User: What is the target, and where does the binder sit?

Target: MTKVRAPSGLNARGKAFWALITEGFELDSAELEVLKEACRTLDEIDALKAAADEHGPMVKGSTGQLVVNPALLEVRQARAAFERMVKALALPSEDDEHQTAAERSISEDASKAAQARWGKRASGG

Starting binder: SRSELRNRRAEEWLERIFANPELFEELIEIFGSVEAIIKQFFPGLDEEEVKELIELAREYLSQ

The two are predicted to dock like this:
Amino acid sequence: MTKVRAPSGLNARGKAFWALITEGFELDSAELEVLKEACRTLDEIDALKAAADEHGPMVKGSTGQLVVNPALLEVRQARAAFERMVKALALPSEDDEHQTAAERSISEDASKAAQARWGKRASGG
Amino acid sequence: SRSELRNRRAEEWLERIFANPELFEELIEIFGSVEAIIKQFFPGLDEEEVKELIELAREYLSQ
């Protein structure tokens, strides 16, 4: 299996996700660029959470009123961005309805084979 | 055989997620559930296979 080199500048979380994906899936160049951004986003989420831990979930606004720490709001946005990037990786064609009957048939055959080997061969009905 | 190698790789891959609690927690926050994570990364699995992987995750979480 060919090892794909991780981008420089990733921290522990981003490196873990990079390794998780590249060791389990083969990605083309465009997919690797999306993965790079997803890994950087995980590191950003970690940094934002660490900032929130340091200052707490509520901070004072400009008039002294308590408001939600902006880092927590940014975490929500970063998580949404990460989810979109991962969906782009995991779906062969997100907006492409060209998934063929062969691709679905292969999935069904694999499922039937797994059931025959792991589940349905046990006669415990 | 090739299918046995894929099954072992898929199980090993999932073990990395389940054994990495900080990454696992973050993926749960993003996708909402273990089931959603499994379906995101293994969309070809049927419901019984997904159930089996959820049970595997439960065993790792209980440790």

Expert: The target is a P27 family phage terminase small subunit from an unclassified Pseudarthrobacter, possibly just one domain of it. The 63-residue minibinder covers a mostly helical site, where the target's Phe17, Leu20, Phe25, Phe82 and Val86 form a hydrophobic surface alongside charged Arg13, Glu23, Lys49 and Arg79. Every structure and binding outcome here is computed, not measured.

User: What happens with the binder changes p.Glu26Ile/p.Gly44Asp/p.Glu49Asp?

Expert: This variant is predicted to bind worse. Binder Glu26 forms salt bridges with the target's Lys49 and Arg79, whereas isoleucine lies against target Arg13, Phe17 and Leu42 in a shifted pose. The other changes remove only glancing contacts. Losing the charge pairing plausibly hurts, though it isn't tested alone.

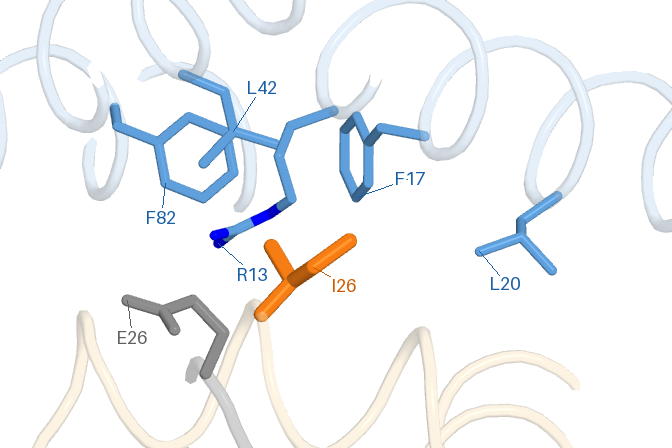
Close-up of p.Glu26Ile near target Arg13, Phe17 and Leu42, with the old side chain gray, the new one orange and target residues blue. Dashes in these pictures mark polar contacts in a single prediction; some don't hold up in repeat predictions, and the text doesn't count them.

User: And p.Arg16Asn/p.Leu27Phe/p.Asp46Asn?

Expert: Predicted binding is worse. Short, neutral asparagine gives up binder Arg16's salt bridge to target Glu23. Phenylalanine at 27 touches target Phe17 as well as Phe82, and position 46 stays off the interface. The lost bridge or the added bulk could be responsible.

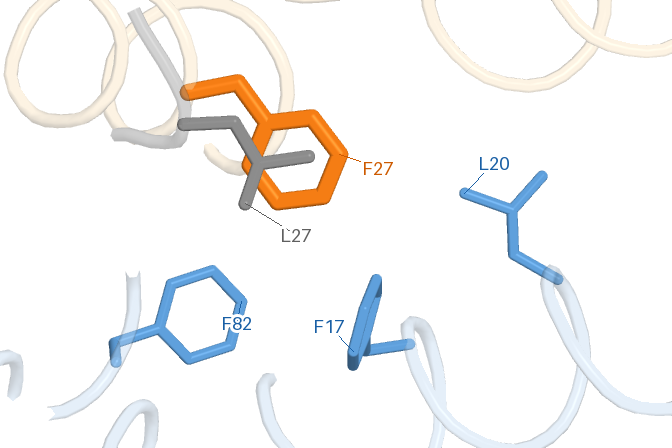
The p.Leu27Phe change beside target Phe17, Leu20 and Phe82.

User: What about p.Trp13Met/p.Phe31Lys/p.Gly44Phe?

Expert: It is predicted to bind far worse, with no reliable placement on the target. Binder Trp13 normally covers target Leu20 and Phe25 and hydrogen-bonds to Leu20's backbone, which methionine's side chain cannot do. Lysine brings charge where binder Phe31 meets target Phe82, Glu83 and Val86. Either could be costly.

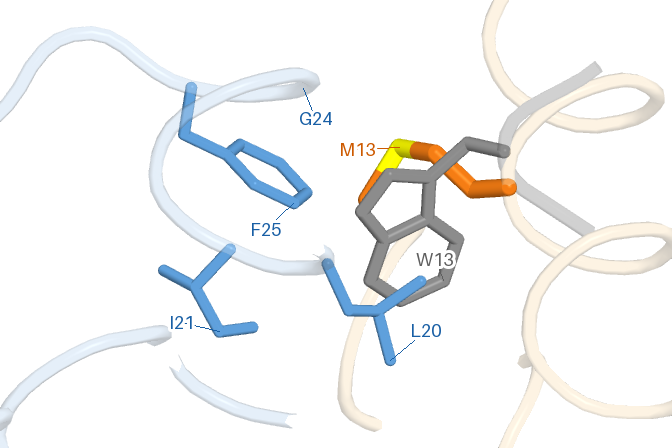
The p.Trp13Met change, overlaid on the earlier pose, near target Leu20 and Phe25.

User: How does p.Phe31Tyr/p.Phe41Ile/p.Phe42Gly fare?

Expert: Far worse binding is predicted, and the model cannot settle on a pose. Binder Phe41 ordinarily contacts target Phe17, Ile21, Phe25 and Val86, while binder Phe42 rests on Phe25. Removing those rings while adding a hydroxyl at 31 may disturb too much hydrophobic packing at once.

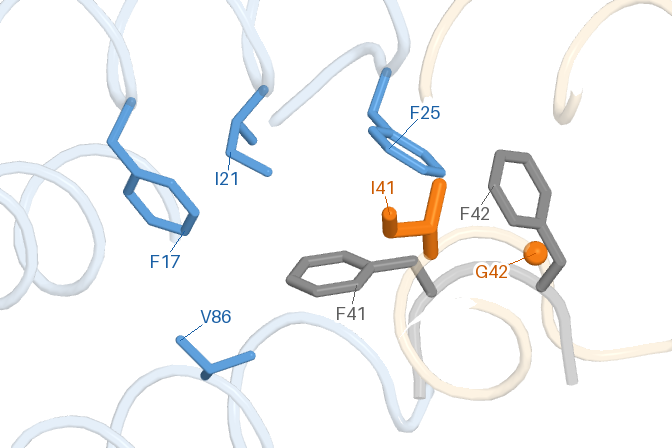
The p.Phe41Ile/p.Phe42Gly changes, overlaid on the earlier pose, near target Phe17, Ile21, Phe25 and Val86.

User: What does p.Arg9Asn/p.Ile30Met/p.Glu49Gln do?

Expert: The variant is predicted to bind far worse. Binder Ile30 sits against target Arg79, Phe82 and Glu83; the longer methionine reaches target Leu42 but leaves Glu83, and the pose moves. Positions 9 and 49 make little contact, so suspicion falls on 30, without proof.

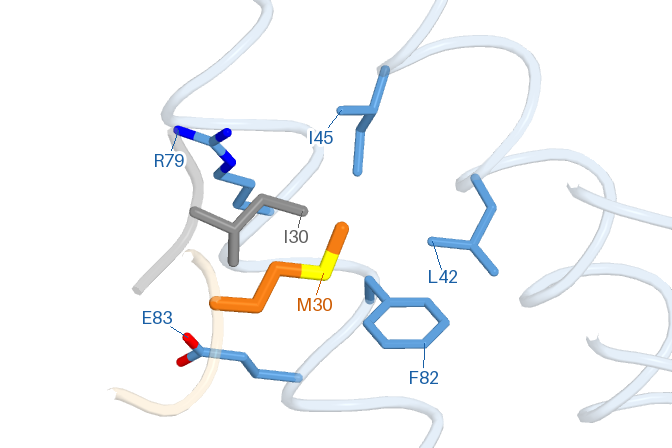
The p.Ile30Met change among target Leu42, Arg79, Phe82 and Glu83.

User: And p.Glu26Gln/p.Phe42Ile/p.Glu49Asn?

Expert: That combination is predicted to bind worse. Glutamine at 26 exchanges the salt bridges for hydrogen bonds to target Asp46 and the backbone of target Leu42. Isoleucine at 42 loses touch with target Phe25, and a faint contact at 49 disappears. Neutral hydrogen bonds may not repay these combined losses.

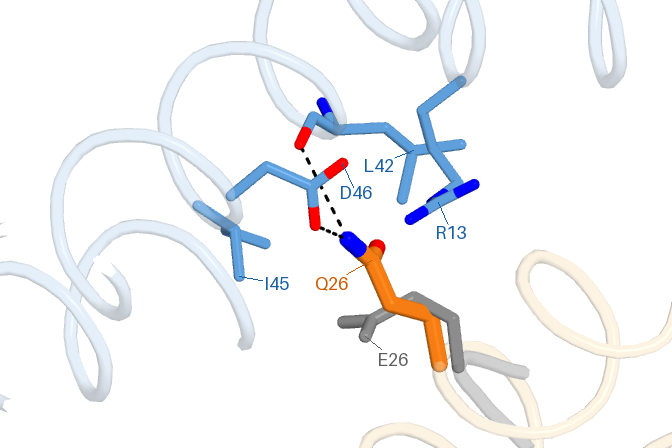
The p.Glu26Gln change near target Arg13, Leu42 and Asp46.

User: What about p.Ile17Leu?

Expert: It is predicted to bind better and becomes the working design. Both side chains rest on target Leu20, so the contacts don't explain the gain. Leucine generally suits helices better and may seat the binder's first helix more comfortably as the pose adjusts.

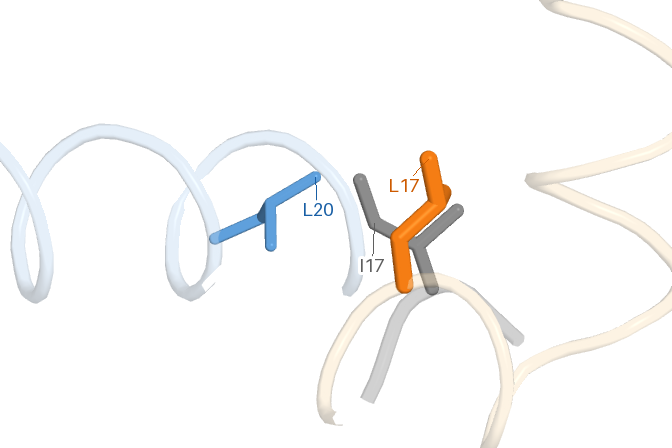
The p.Ile17Leu change beside target Leu20.

User: On that background, what does p.Ile30Thr do?

Expert: Predicted binding is about the same, so the working design stands. Threonine keeps contact with target Phe82 and Glu83 but loses Arg79, while binder Glu26 gains target Ile45. Like isoleucine, threonine branches close to the backbone, which may preserve the fit.

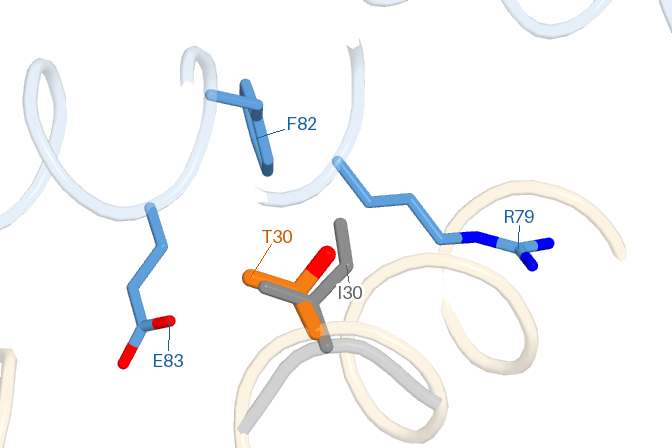
The p.Ile30Thr change near target Arg79, Phe82 and Glu83.

User: And p.Glu29Arg?

Expert: The prediction hardly moves. Binder Glu29's salt bridge to target Arg79 gives way to like charges close together, yet the side chains still pack. That bridge apparently contributes little.

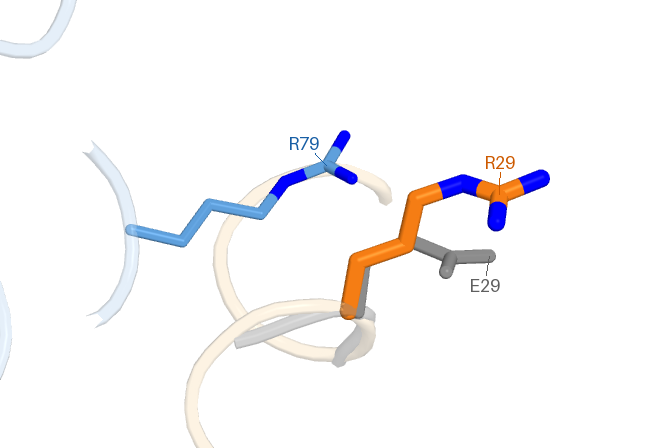
The p.Glu29Arg change beside target Arg79.

User: How about p.Arg9Tyr?

Expert: This variant is predicted to bind about equally well. Tyrosine keeps the hydrogen bond that binder Arg9 makes to target Gly24's backbone in the working design, and also lies against target Ser105, Ile106 and Asp109. Extra contact with that C-terminal stretch brings no evident benefit.

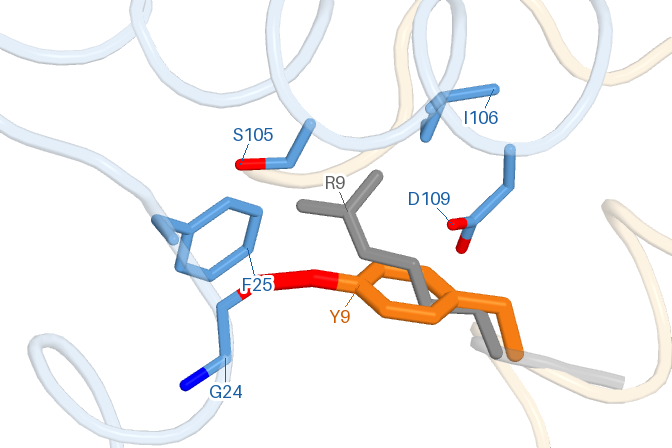
The p.Arg9Tyr change near target Gly24, Ser105, Ile106 and Asp109.

User: What happens with p.Arg9Gly/p.Ile30Phe/p.Pro43Lys?

Expert: It is predicted to bind far worse. Glycine drops the hydrogen bond to target Gly24, and position 43 still only grazes target Pro92. Phenylalanine at 30 trades target Glu83 for Leu42, while binder Phe31 loses target Phe82 and Glu83. The new ring may displace its neighbor, though the other changes could contribute.

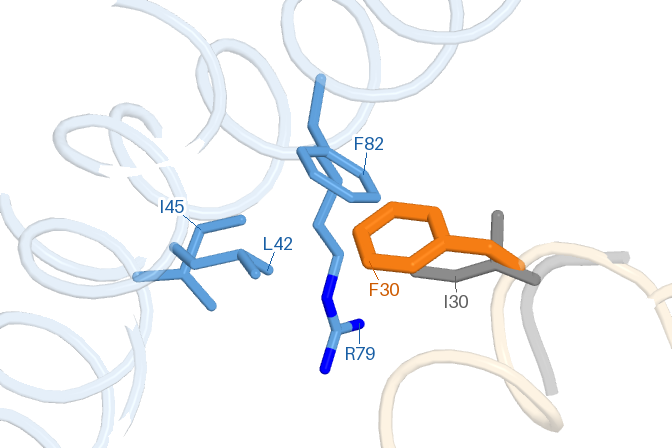
The p.Ile30Phe change among target Leu42, Ile45, Arg79 and Phe82.

User: And p.Phe41Thr?

Expert: Predicted binding is essentially unchanged. Threonine gives up target Phe17, Ile21 and Phe25 but keeps Val86 and Leu91. In the shifted pose, its backbone hydrogen-bonds to target Leu91, and binder Arg9 and Ala10 bond to target Ser93's backbone. These gains may offset the lost packing. Phe41 stays in the working design.

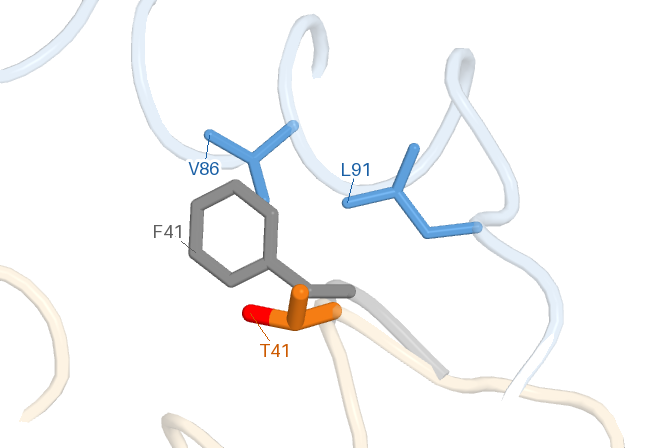
The p.Phe41Thr change beside target Val86 and Leu91.

User: What about p.Leu17Arg/p.Glu22Ala/p.Ile30Leu?

Expert: The prediction is far worse binding, without a dependable pose. Arginine puts charge where the binder meets hydrophobic target Leu20, alanine removes binder Glu22's salt bridge to target Arg13, and leucine alters the branching at 30. Their effects can't be separated.

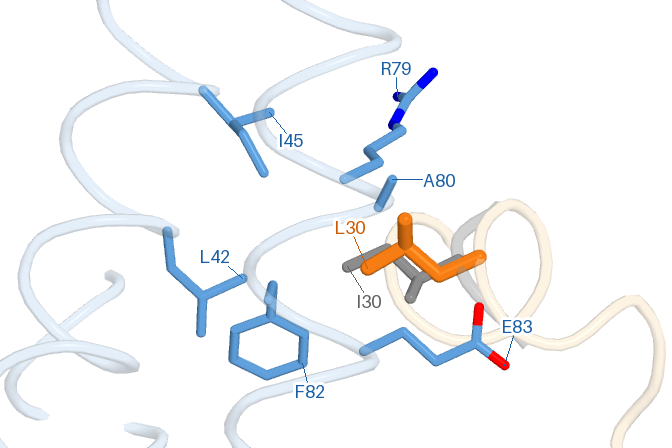
The p.Ile30Leu change, overlaid on the earlier pose, near target Arg79, Phe82 and Glu83.

User: How does p.Arg6Pro/p.Leu17Lys/p.Glu26Thr fare?

Expert: It too is predicted to bind far worse, and no convincing complex emerges. Position 17 again becomes charged beside target Leu20, and threonine cannot form salt bridges with target Lys49 and Arg79. Binder Arg6 has no lasting target contact, but proline there might disrupt the helix.

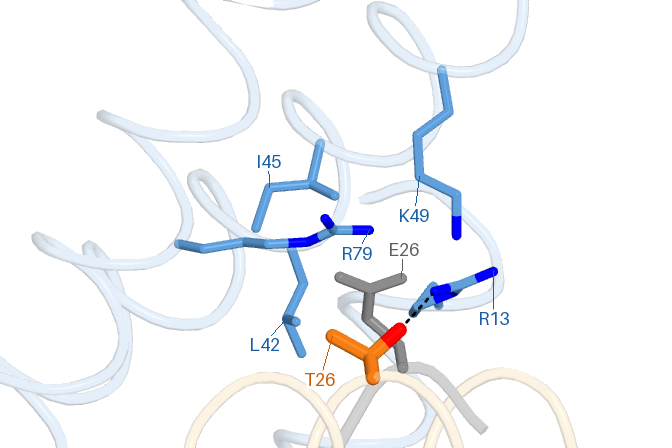
The p.Glu26Thr change near target Arg13, Lys49 and Arg79.

User: And p.Leu23Tyr?

Expert: This single change is predicted to make binding far worse, leaving the binder's placement uncertain. Binder Leu23 nestles against target Arg13, Ala16 and Phe17. That space probably cannot accommodate a large ring with a polar tip.

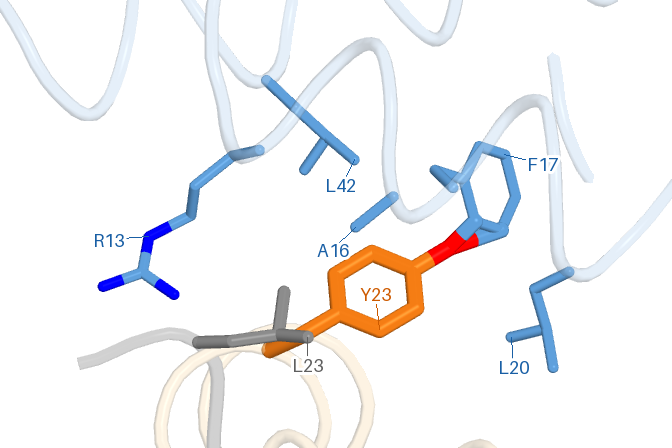
The p.Leu23Tyr change among target Arg13, Ala16 and Phe17.

User: What does p.Glu29Thr do?

Expert: It leaves predicted binding about level. Threonine still touches target Arg79, without the salt bridge. Together with the arginine variant, this suggests that charge matters little at binder position 29.

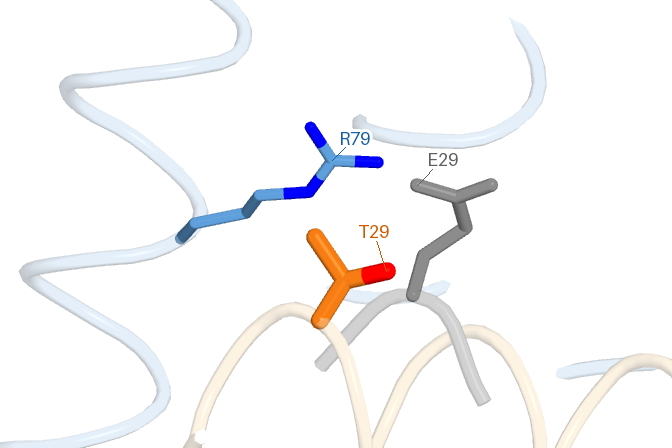
The p.Glu29Thr change beside target Arg79.

User: How about p.Ile30Gln?

Expert: Binding is predicted to be worse. Glutamine retains target Arg79 and Phe82, but both it and binder Phe31 lose target Glu83. Since polar threonine is tolerated here, length and shape are likelier problems than polarity alone.

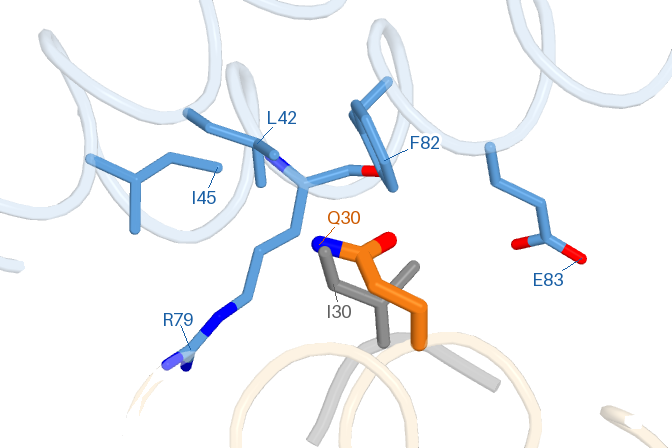
The p.Ile30Gln change near target Arg79, Phe82 and Glu83.

User: And p.Arg2Pro/p.Asn7Gly/p.Ile54Leu?

Expert: This variant is predicted to bind better and becomes the working design. None of these positions steadily touches the target before or after. The pose shifts and binder Glu26 gains contact with target Ile45, but that also happens with p.Ile30Thr, without benefit. The effect may come through the binder's own fold, and no individual change can be credited.

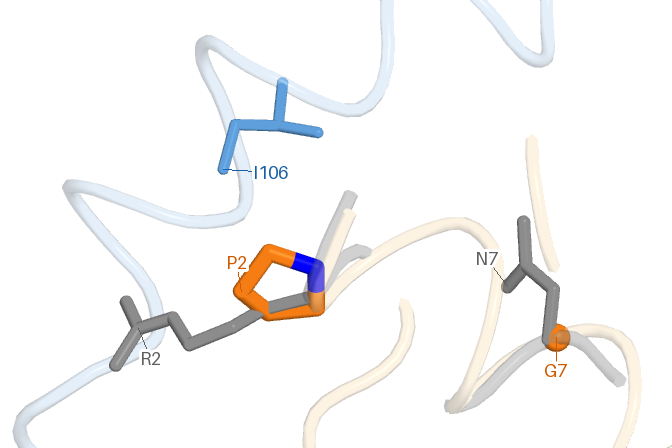
The p.Arg2Pro/p.Asn7Gly changes with target Ile106.

User: Which design comes out best, and what does this target want?

Expert: The best carries p.Arg2Pro/p.Asn7Gly/p.Ile17Leu/p.Ile54Leu. It is predicted to bind far better than the start, with a confidently modelled interface.

Final binder: SPSELRGRRAEEWLERLFANPELFEELIEIFGSVEAIIKQFFPGLDEEEVKELLELAREYLSQ

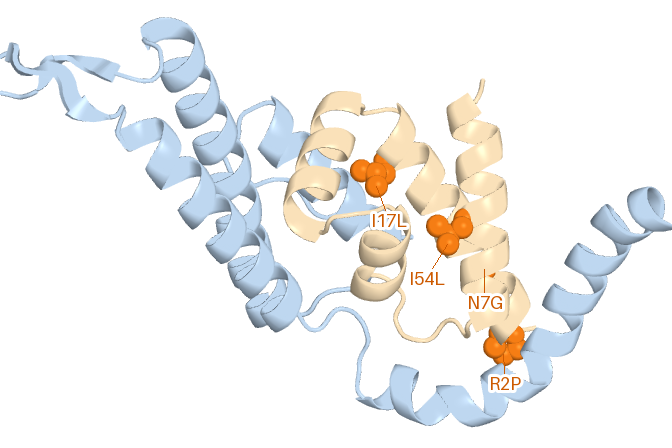
The final complex, with the target pale blue, the binder pale orange and side chains that differ from the start as orange spheres.

The predictions favor a closely fitted hydrophobic center. The clearest evidence is for binder Leu17 against target Leu20, Leu23 against target Ala16 and Phe17, and a compact, beta-branched isoleucine or threonine at 30 against target Phe82 and Glu83. Binder Trp13, Leu27, Phe31 and Phe42 extend that packing and seem worth keeping, though they are altered only in combination.

With the same caveat, the predictions favor binder Glu26 facing target Lys49 and Arg79, Glu22 facing target Arg13, and Arg16 facing target Glu23. Binder position 29 is permissive, 9 accepts tyrosine, and 41 accepts threonine with a rearranged pose. They argue against tyrosine at 23 and glutamine at 30 and, less directly, against other long or bulky residues at 30, positive charge at 17, and removing several aromatic rings together.